Target: PRC-barrel domain-containing protein from Gammaproteobacteria bacterium TMED182: MQQGDIVSIVTISGEYVGEVSEFLSDNSIRLSNPRMILSDGKGQMGFAKGICVSGVESPEEQIFMSYVFIAETNDKVANAWKEATSQIITAPKPTLVK

Starting antibody Fv, numbered sequentially along each chain: VH: EVQLQESGPSLVKPSQTLSLTCSVTGDSVTSRYWSWIRKFPGNKLEYMGYISRSERTFYHPSLKSRISITRDTSKNQYYLQLNSVTTEDTATYYCASYGLDVWGAGTTVTVSS VL: DIVLTQSPATLSVTPGDSVSLSCRASQSVYYLLHWYQQKSHESPRLLIKYASESVSGIPSRFSGSGSGTDFTLSINSVETEDFGMYFCQQPYSLPKTFGGGTKLEIK

Predicted starting complex, target first:
């Protein structure tokens, strides 16, 4: 695994996919344009609206610390991630009340 | 606002190399994935390939032996090179964002003796 | 490669008519299908993304539906500016592929 790879990281809070910007020295990684994975329990997966409730919804860069493991993202999810993060013409979605 | 503009020759002889430039304004060429697409006479569209933020590439399998997509960060441009062209490569060539939501104006290239 | 088959190849209508354009994929692409309009001497314009999501700046008379293998672009009350080519495009599998297009023309 190296910079520019699309990777999946599993943390105790969930699974995330993004492009490696930088490997850090202590079980930490900087991902570009990370997305959180949601599953419907029937094998269908999608991306959550944000990666955390009170933070920036779609950060350009995010450090993830203390992940459980990291894997190469499969082709279908990697293609979906590239598509989702490549949109230029997008109106901001309204903020949802909790 | 992101804008794309193709430039290059409009006529190329068979067996030569087609070289096109896409000039990017309103964003850095290194901050996104970028694509090349072409439209043949008869309105058939073909996705040719992309270059990633880290300069990794994907090429359509039918073109893989003859295509190259590169970029130049200092000029904020990315490029298409297609070797050993034939008359069947006559098309309108477009640069576009990876999501295909922003397109250049297109440049028509004719391959003819 | 995933083949997208569009029908009809040509659709002749009078302004004010409502129409539906079909796109069928050779295998499931889930919701990963986009629709484009291309008028003469213009580049393609994204109309609908992810089968049914609206795109900023596109008139509301354009709508999309479907999932899996069968998709529809609907134009409610066609206007004279709508005549041209319409393409579907799948980003689900590389290489990205386009349908053969439907020409919408005035009767």
């Amino acid at each position: 695994m190296q910079q520019g790879d699309i990777v999946s990281i599993v943390t105790i809070s969930g699974e995330y996919v993004g492009e490696v910007s930088e490997f850090l020295s202590d079980n930490s990684i900087r991902l570009s344009n990370p997305r959180m994975i949601l599953s419907d329990g029937k094998g269908q997966m999608g991306f959550a609206k944000g990666i955390c409730v009170s933070g920036v919804e779609s950060p350009e860069e995010q450090i993830f610390m203390s992940y459980v493991f990291i894997a190469e993202t499969n082709d279908k999810v990697a293609n979906a991630w590239k598509e989702a993060t490549s949109q230029i013409i997008t109106a901001p979605k309204p903020t949802l009340v909790k | 606002e992101v804008q794309l503009q193709e430039s290059g020759p409009s006529l190329v002889k068979p067996s030569q190399t087609l070289s096109l430039t896409c000039s990017v304004t309103g964003d850095s060429v290194t901050s996104r994935y970028w694509s090349w697409i072409r439209k043949f006479p008869g309105n058939k569209l073909e996705y040719m390939g992309y270059i990633s933020r880290s300069e990794r590439t994907f090429y359509h399998p039918s073109l893989k032996s003859r295509i190259s997509i590169t970029r130049d960060t200092s000029k904020n441009q990315y490029y298409l090179q297609l070797n050993s062209v034939t008359t069947e490569d006559t098309a309108t060539y477009y640069c576009a964002s990876y999501g295909l939501d922003v397109w250049g104006a297109g440049t028509t290239v004719t391959v003819s003796s | 490669d995933i083949v997208l088959t569009q029908s009809p190849a040509t659709l002749s209508v009078t302004p004010g008519d409502s129409v539906s354009l079909s796109c069928r994929a050779s295998q499931s692409v889930y919701y990963l299908l986009h629709w484009y309009q291309q008028k003469s001497h213009e580049s393609p314009r994204l109309l609908i993304k992810y089968a049914s999501e609206s795109v900023s700046g596109i008139p509301s008379r354009f709508s999309g539906s479907g999932s899996g293998t069968d998709f529809t672009l609907s134009i409610n009350s066609v206007e004279t500016e709508d005549f041209g080519m319409y393409f579907c495009q799948q980003p689900y599998s590389l290489p990205k592929t386009f349908g053969g297009g439907t020409k919408l023309e005035i009767k």

All structures and outcomes here are a model's predictions, plausible but unverified by measurement.

## Candidate 1

VH Tyr98Met with VL Leu94Tyr presumably made the binder inferior to the starting template. In CDR-H3, Tyr98 had rested against the target's helical Lys82, Glu83 and Ser86, while Leu94 in CDR-L3 met its Asn79. The candidate could not be docked reliably, leaving the new contacts unknown, and was dropped.

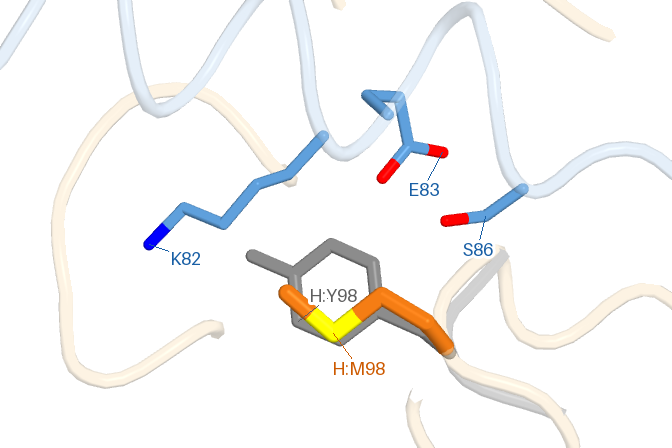
VH Tyr98Met laid onto the earlier pose by target Lys82, Glu83 and Ser86, with the old side chain gray, the new orange and target residues blue. Dashes in these pictures mark polar contacts in a single prediction; the description keeps to bonds found in a majority of the models.

## Candidate 2

With VH Arg56Leu and Gly99His, the complex seemed much more loosely bound. Leucine could not reproduce the salt bridge from Arg56 in CDR-H2 to target Asp5. Gly99 had skimmed target Glu83, Ser86 and Gln87, where histidine may have lacked room. No dependable pose emerged, and the template stayed.

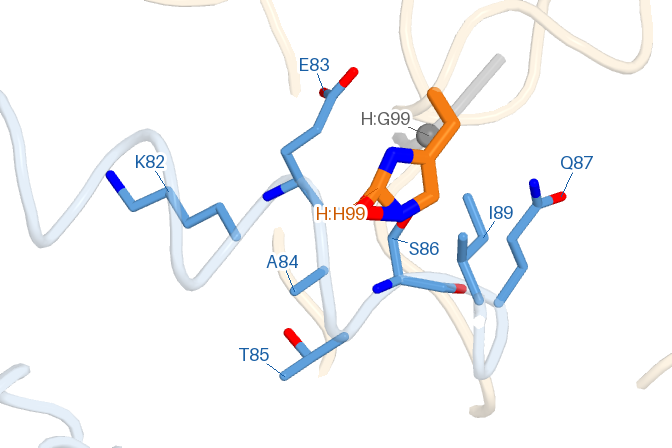
VH Gly99His near target Glu83, Ser86 and Gln87.

## Candidate 3

VH Ser54His with VL Tyr50Phe was expected to improve binding greatly. In CDR-H2, serine had only grazed target Gly4, whereas histidine lay against Gln3, Gly4 and Glu19, hydrogen-bonding to the last. In CDR-L2, Phe50 kept the contact with target Glu83 and added Gln87. VH Arg56 also gained a hydrogen bond to the target's Gln3 backbone, and VL Val55 reached its Ile89. Broader coverage probably helped, though the two mutations' shares were inseparable. This became the template.

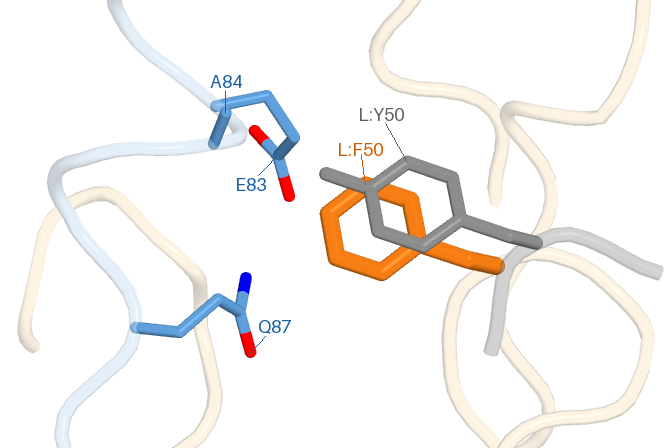
VL Tyr50Phe beside target Glu83, Ala84 and Gln87.

## Candidate 4

VH Arg32Trp with Tyr98Asn presumably left the binder far inferior to the template. Arg32 in CDR-H1 had leaned on target Ile88, and Tyr98 on Lys82 and Ser86. Asparagine offered much less surface than the ring, but without a credible pose the cause remained open. Neither mutation was kept.

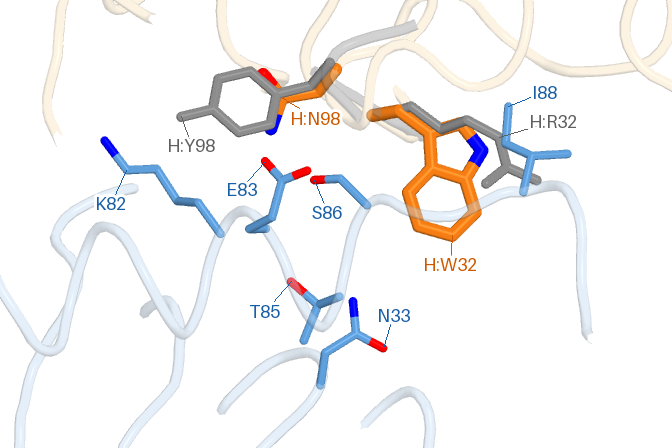
VH Tyr98Asn and Arg32Trp laid onto the earlier pose, near target Lys82, Ser86 and Ile88.

## Candidate 5

With VH Arg32Leu and VL Lys96Tyr, the complex seemed far looser. The binder docked differently, with Leu32 meeting target Gln87 and Ile89 instead of Ile88. In CDR-L3, Lys96 had formed a salt bridge with target Glu83, while neutral tyrosine found no lasting partner. Losing that charge pair may have unsettled the pose. The template stood.

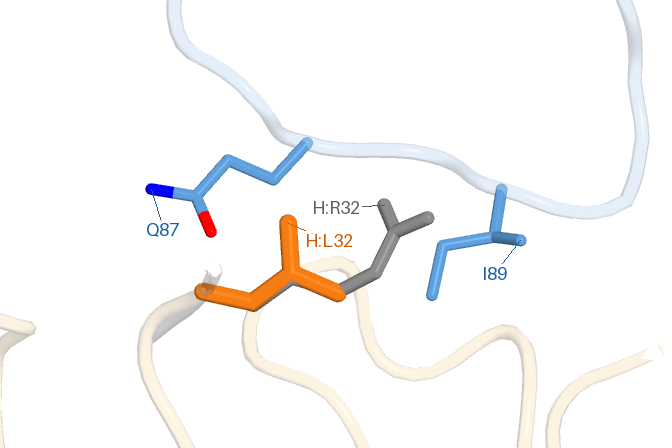
VH Arg32Leu by target Gln87 and Ile89, with the old binder laid onto the new pose.

## Candidate 6

VL Glu53Gln with Tyr92Leu was predicted to improve binding. Position 53 in CDR-L2 made no persistent contact either way. In CDR-L3, Leu92 preserved both the packing against target Lys76 and the backbone hydrogen bond to Asn79, so a ring appeared unnecessary. The contacts did not explain the gain. Both mutations entered the template.

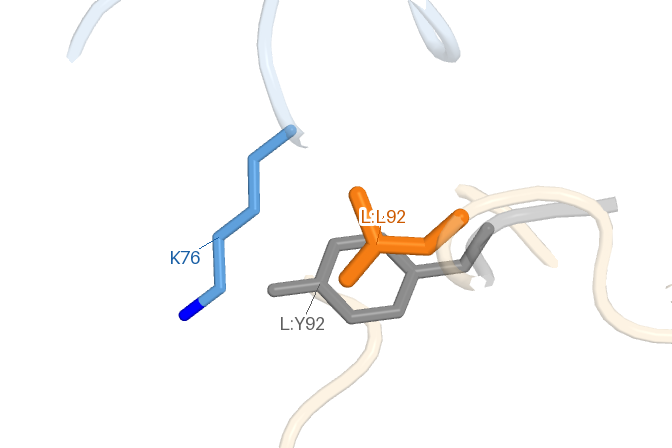
VL Tyr92Leu beside target Lys76.

## Candidate 7

VL Tyr30Phe with Ser93Thr presumably made the binder superior to the template. Tyr30 in CDR-L1 had brushed target Lys76, while phenylalanine held no regular contact. In CDR-L3, Ser93 had grazed target Asn79, and threonine grazed Lys76 too. These marginal shifts offered no clear explanation. Both mutations were carried forward.

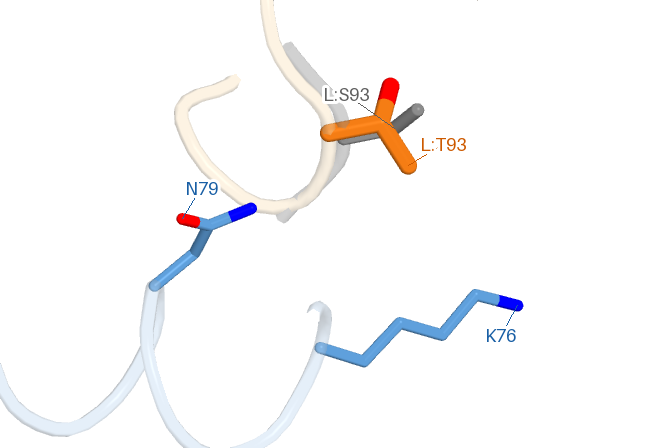
VL Ser93Thr near target Lys76 and Asn79.

## Candidate 8

With VH Tyr98Trp and Gly99Tyr, the complex seemed much less tightly bound. Both mutations added bulk where CDR-H3 had lain close to the target's helix around Lys82, Glu83 and Ser86. Crowding was plausible, although no trustworthy pose was available to show it. The pair was discarded.

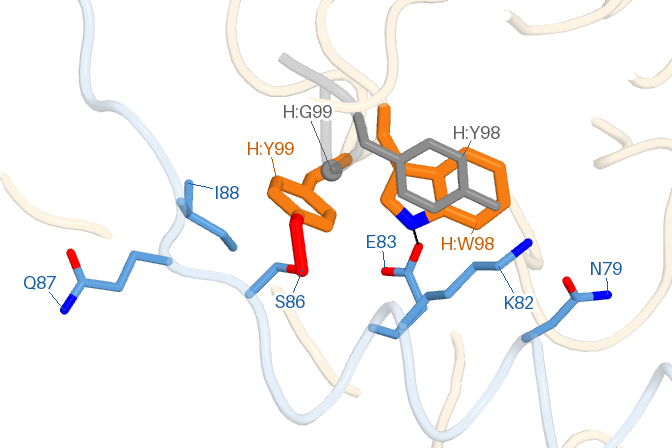
VH Tyr98Trp and Gly99Tyr near target Lys82, Glu83, Ser86 and Gln87.

## Candidate 9

VH Tyr98Asn with VL Lys49Met was expected to weaken binding sharply. Framework Lys49 had been hydrogen-bonding to target Gln87 and the Ile89 backbone, which methionine's side chain could not do. The ring against target Lys82 and Ser86 was also gone. Docking was uncertain, and the template was retained.

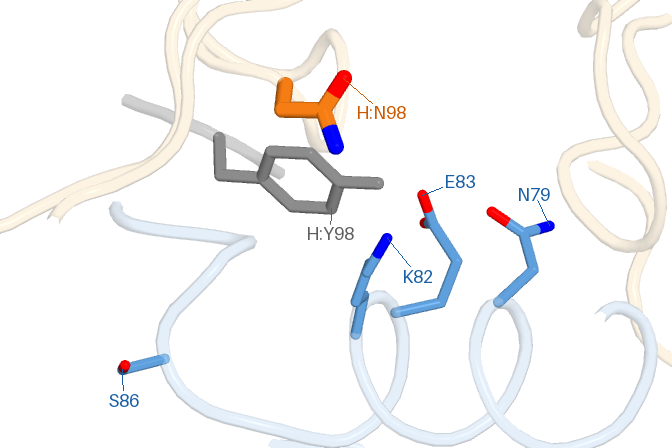
VH Tyr98Asn near target Asn79, Lys82, Glu83 and Ser86.

## Candidate 10

VH Arg56Asn with Asp101Tyr presumably yielded a far poorer binder than the template. Asn56 only skimmed the target, losing the Asp5 salt bridge and Gln3 backbone bond. In CDR-H3, Asp101 had nestled against target Ile88 and Ile89 and hydrogen-bonded to their backbone; tyrosine merely rested on Gln87. VL Leu32 also lost target Ala80. A regained bond from VH His54 to target Glu19 apparently could not compensate, and the candidate was dropped.

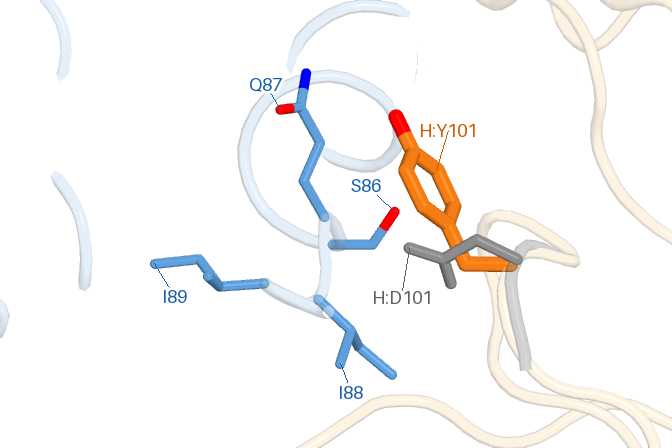
VH Asp101Tyr beside target Gln87, Ile88 and Ile89.

## Candidate 11

With VL Tyr31Phe and Phe50Val, the complex seemed considerably looser. Position 31 in CDR-L1 had no stable contact before or after. Val50, probably too short, lost the ring's contacts with target Glu83 and Gln87. VH His54 bonded to target Glu19, but VH Arg56 lost its Gln3 bond, VL Lys49 its Gln87 bond and VL Leu32 its Ala80 contact. The template was unchanged.

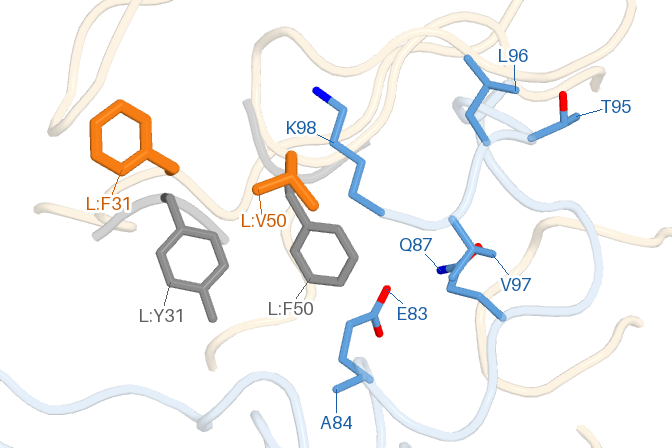
VL Phe50Val and Tyr31Phe, with target residues including Glu83, Ala84 and Gln87.

## Candidate 12

VH Tyr33Ile with Asp101Ala was predicted to weaken binding severely. In CDR-H1, isoleucine still met target Lys82 but lost tyrosine's packing and hydrogen bond with Glu19. Ala101, lacking a carboxylate, gave up the backbone bonds to target Ile88 and Ile89 and only brushed Gln87. Contacts from VH Arg53, VH His54 and VL Phe50 also thinned. Neither mutation was retained.

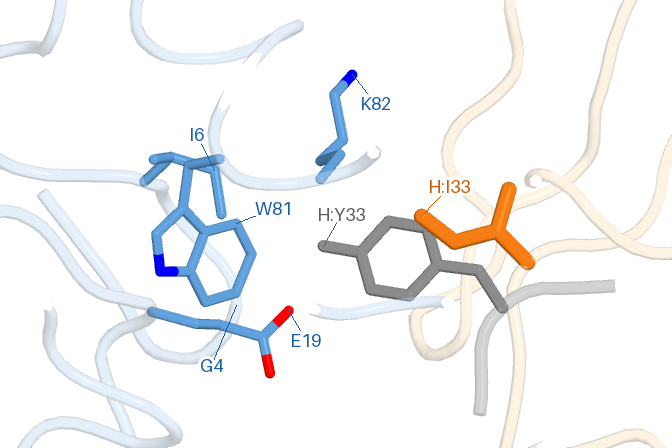
VH Tyr33Ile near target Glu19 and Lys82.

## Candidate 13

VH Arg32Gly with Arg53Trp presumably made the binder inferior to the template. Glycine lost the contact with target Ile88. In CDR-H2, Arg53 had made a salt bridge to target Glu19 and a hydrogen bond to Ser32. Tryptophan touched and hydrogen-bonded to Glu19, perhaps a partial substitute, but VH Tyr33 and His54 stopped packing there, and VL Lys49 lost its bond to target Gln87. The template stayed.

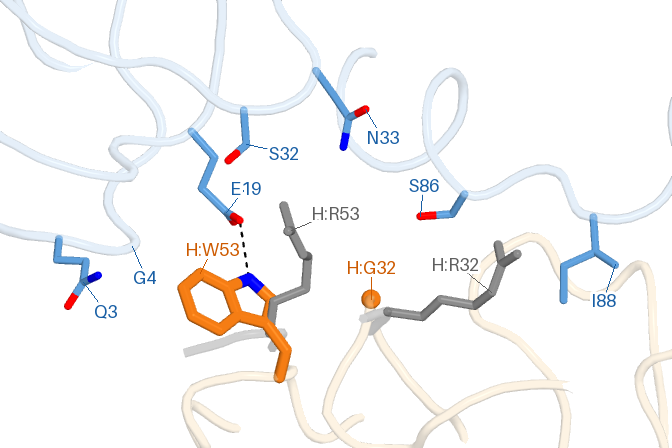
VH Arg53Trp and Arg32Gly near target Glu19, Ser32 and Ile88.

## Candidate 14

With VH Arg53Tyr and VL Leu92Pro, the complex seemed far more loosely bound. Tyrosine removed the charge facing target Glu19. Proline restricts the backbone and lacks an amide hydrogen, so it may have disturbed the bond from position 92 to target Asn79. No reliable pose was found, and the pair was dropped.

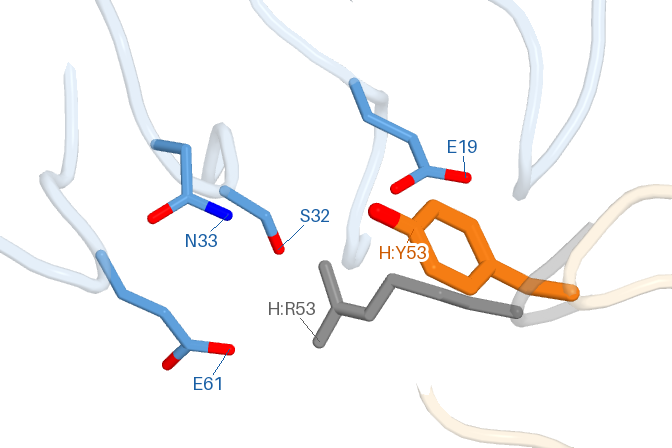
VH Arg53Tyr near target Glu19, Ser32 and Asn33.

## Candidate 15

VH His54Asn with VL Phe50Ser was expected to weaken binding greatly. The binder shifted to another pose: position 54 left target Gln3, Gly4 and Glu19 to graze Gln87, and position 50 left Glu83 and Gln87 to hydrogen-bond with the Leu24 backbone. The two rings may have helped hold the earlier orientation. The template stood.

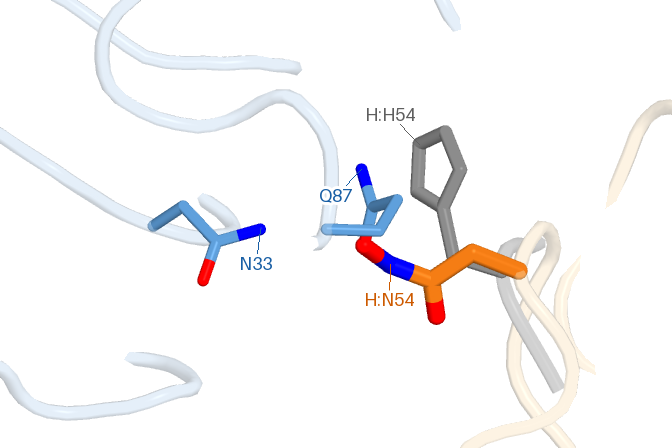
VH His54Asn near target Asn33 and Gln87, with the old binder laid onto the new pose.

## Candidate 16

VH Arg56Ser with VL Leu94Gly presumably gave a weaker binder than the template. Short, neutral serine lost target Asp5 and Gln3, and glycine only skimmed Asn79. VH Tyr33 stopped packing against target Glu19 and VH Arg53 lost Ser32, although VL Lys49 picked up Thr90. Neither mutation was kept.

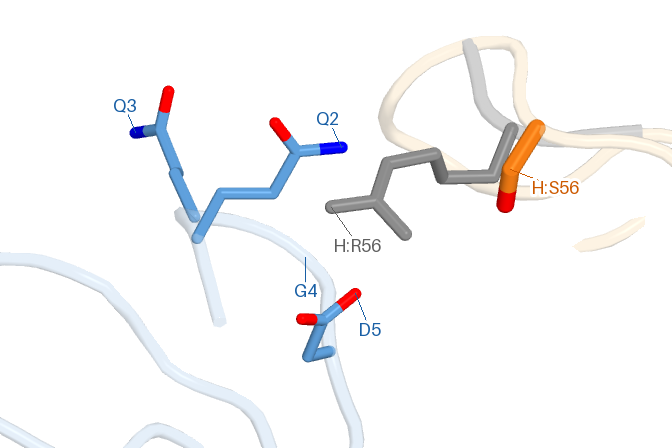
VH Arg56Ser near target Gln3, Gly4 and Asp5.

## What the predictions favored

Candidate 7 was the best overall and was predicted to bind far better than the start, with a confidently modelled interface. It carried VH Ser54His and VL Tyr30Phe, Tyr50Phe, Glu53Gln, Tyr92Leu and Ser93Thr.

Final sequence: VH: EVQLQESGPSLVKPSQTLSLTCSVTGDSVTSRYWSWIRKFPGNKLEYMGYISRHERTFYHPSLKSRISITRDTSKNQYYLQLNSVTTEDTATYYCASYGLDVWGAGTTVTVSS VL: DIVLTQSPATLSVTPGDSVSLSCRASQSVFYLLHWYQQKSHESPRLLIKFASQSVSGIPSRFSGSGSGTDFTLSINSVETEDFGMYFCQQPLTLPKTFGGGTKLEIK

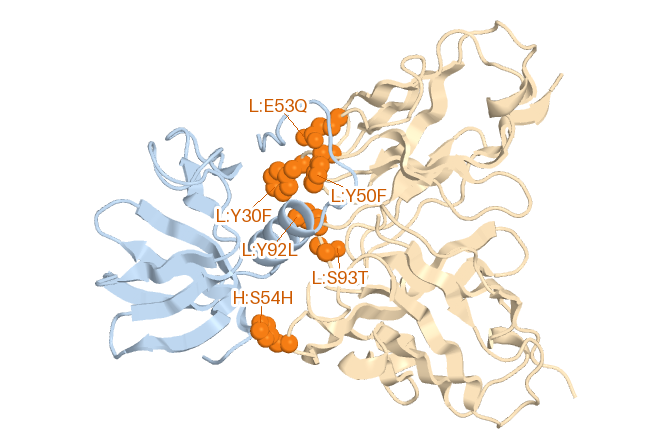
The final complex, with the target pale blue, the binder pale orange and side chains differing from the start as orange spheres.

Because mutations came in pairs, preferences at single positions remained inferences. On the target's strands, the predictions favored long, positive side chains facing acids: VH Arg56 at Asp5 and VH Arg53 at Glu19, supported by VH Tyr33 and His54.

Along the target's helix, they favored VL Lys96 paired with Glu83, the VL Phe50 ring nearby, and VH Tyr98 against Lys82 and Ser86, with glycine at VH 99. Leucines at VL 92 and 94 suited target Lys76 and Asn79.

At the target's Gln87–Ile89 loop, they favored backbone hydrogen bonds from VH Asp101 and VL Lys49, with VH Arg32 against Ile88.

They argued against neutralizing these charged binder residues, replacing VH Tyr98, adding bulk at VH 99, shrinking the rings at VH 54 or VL 50, and placing proline at VL 92.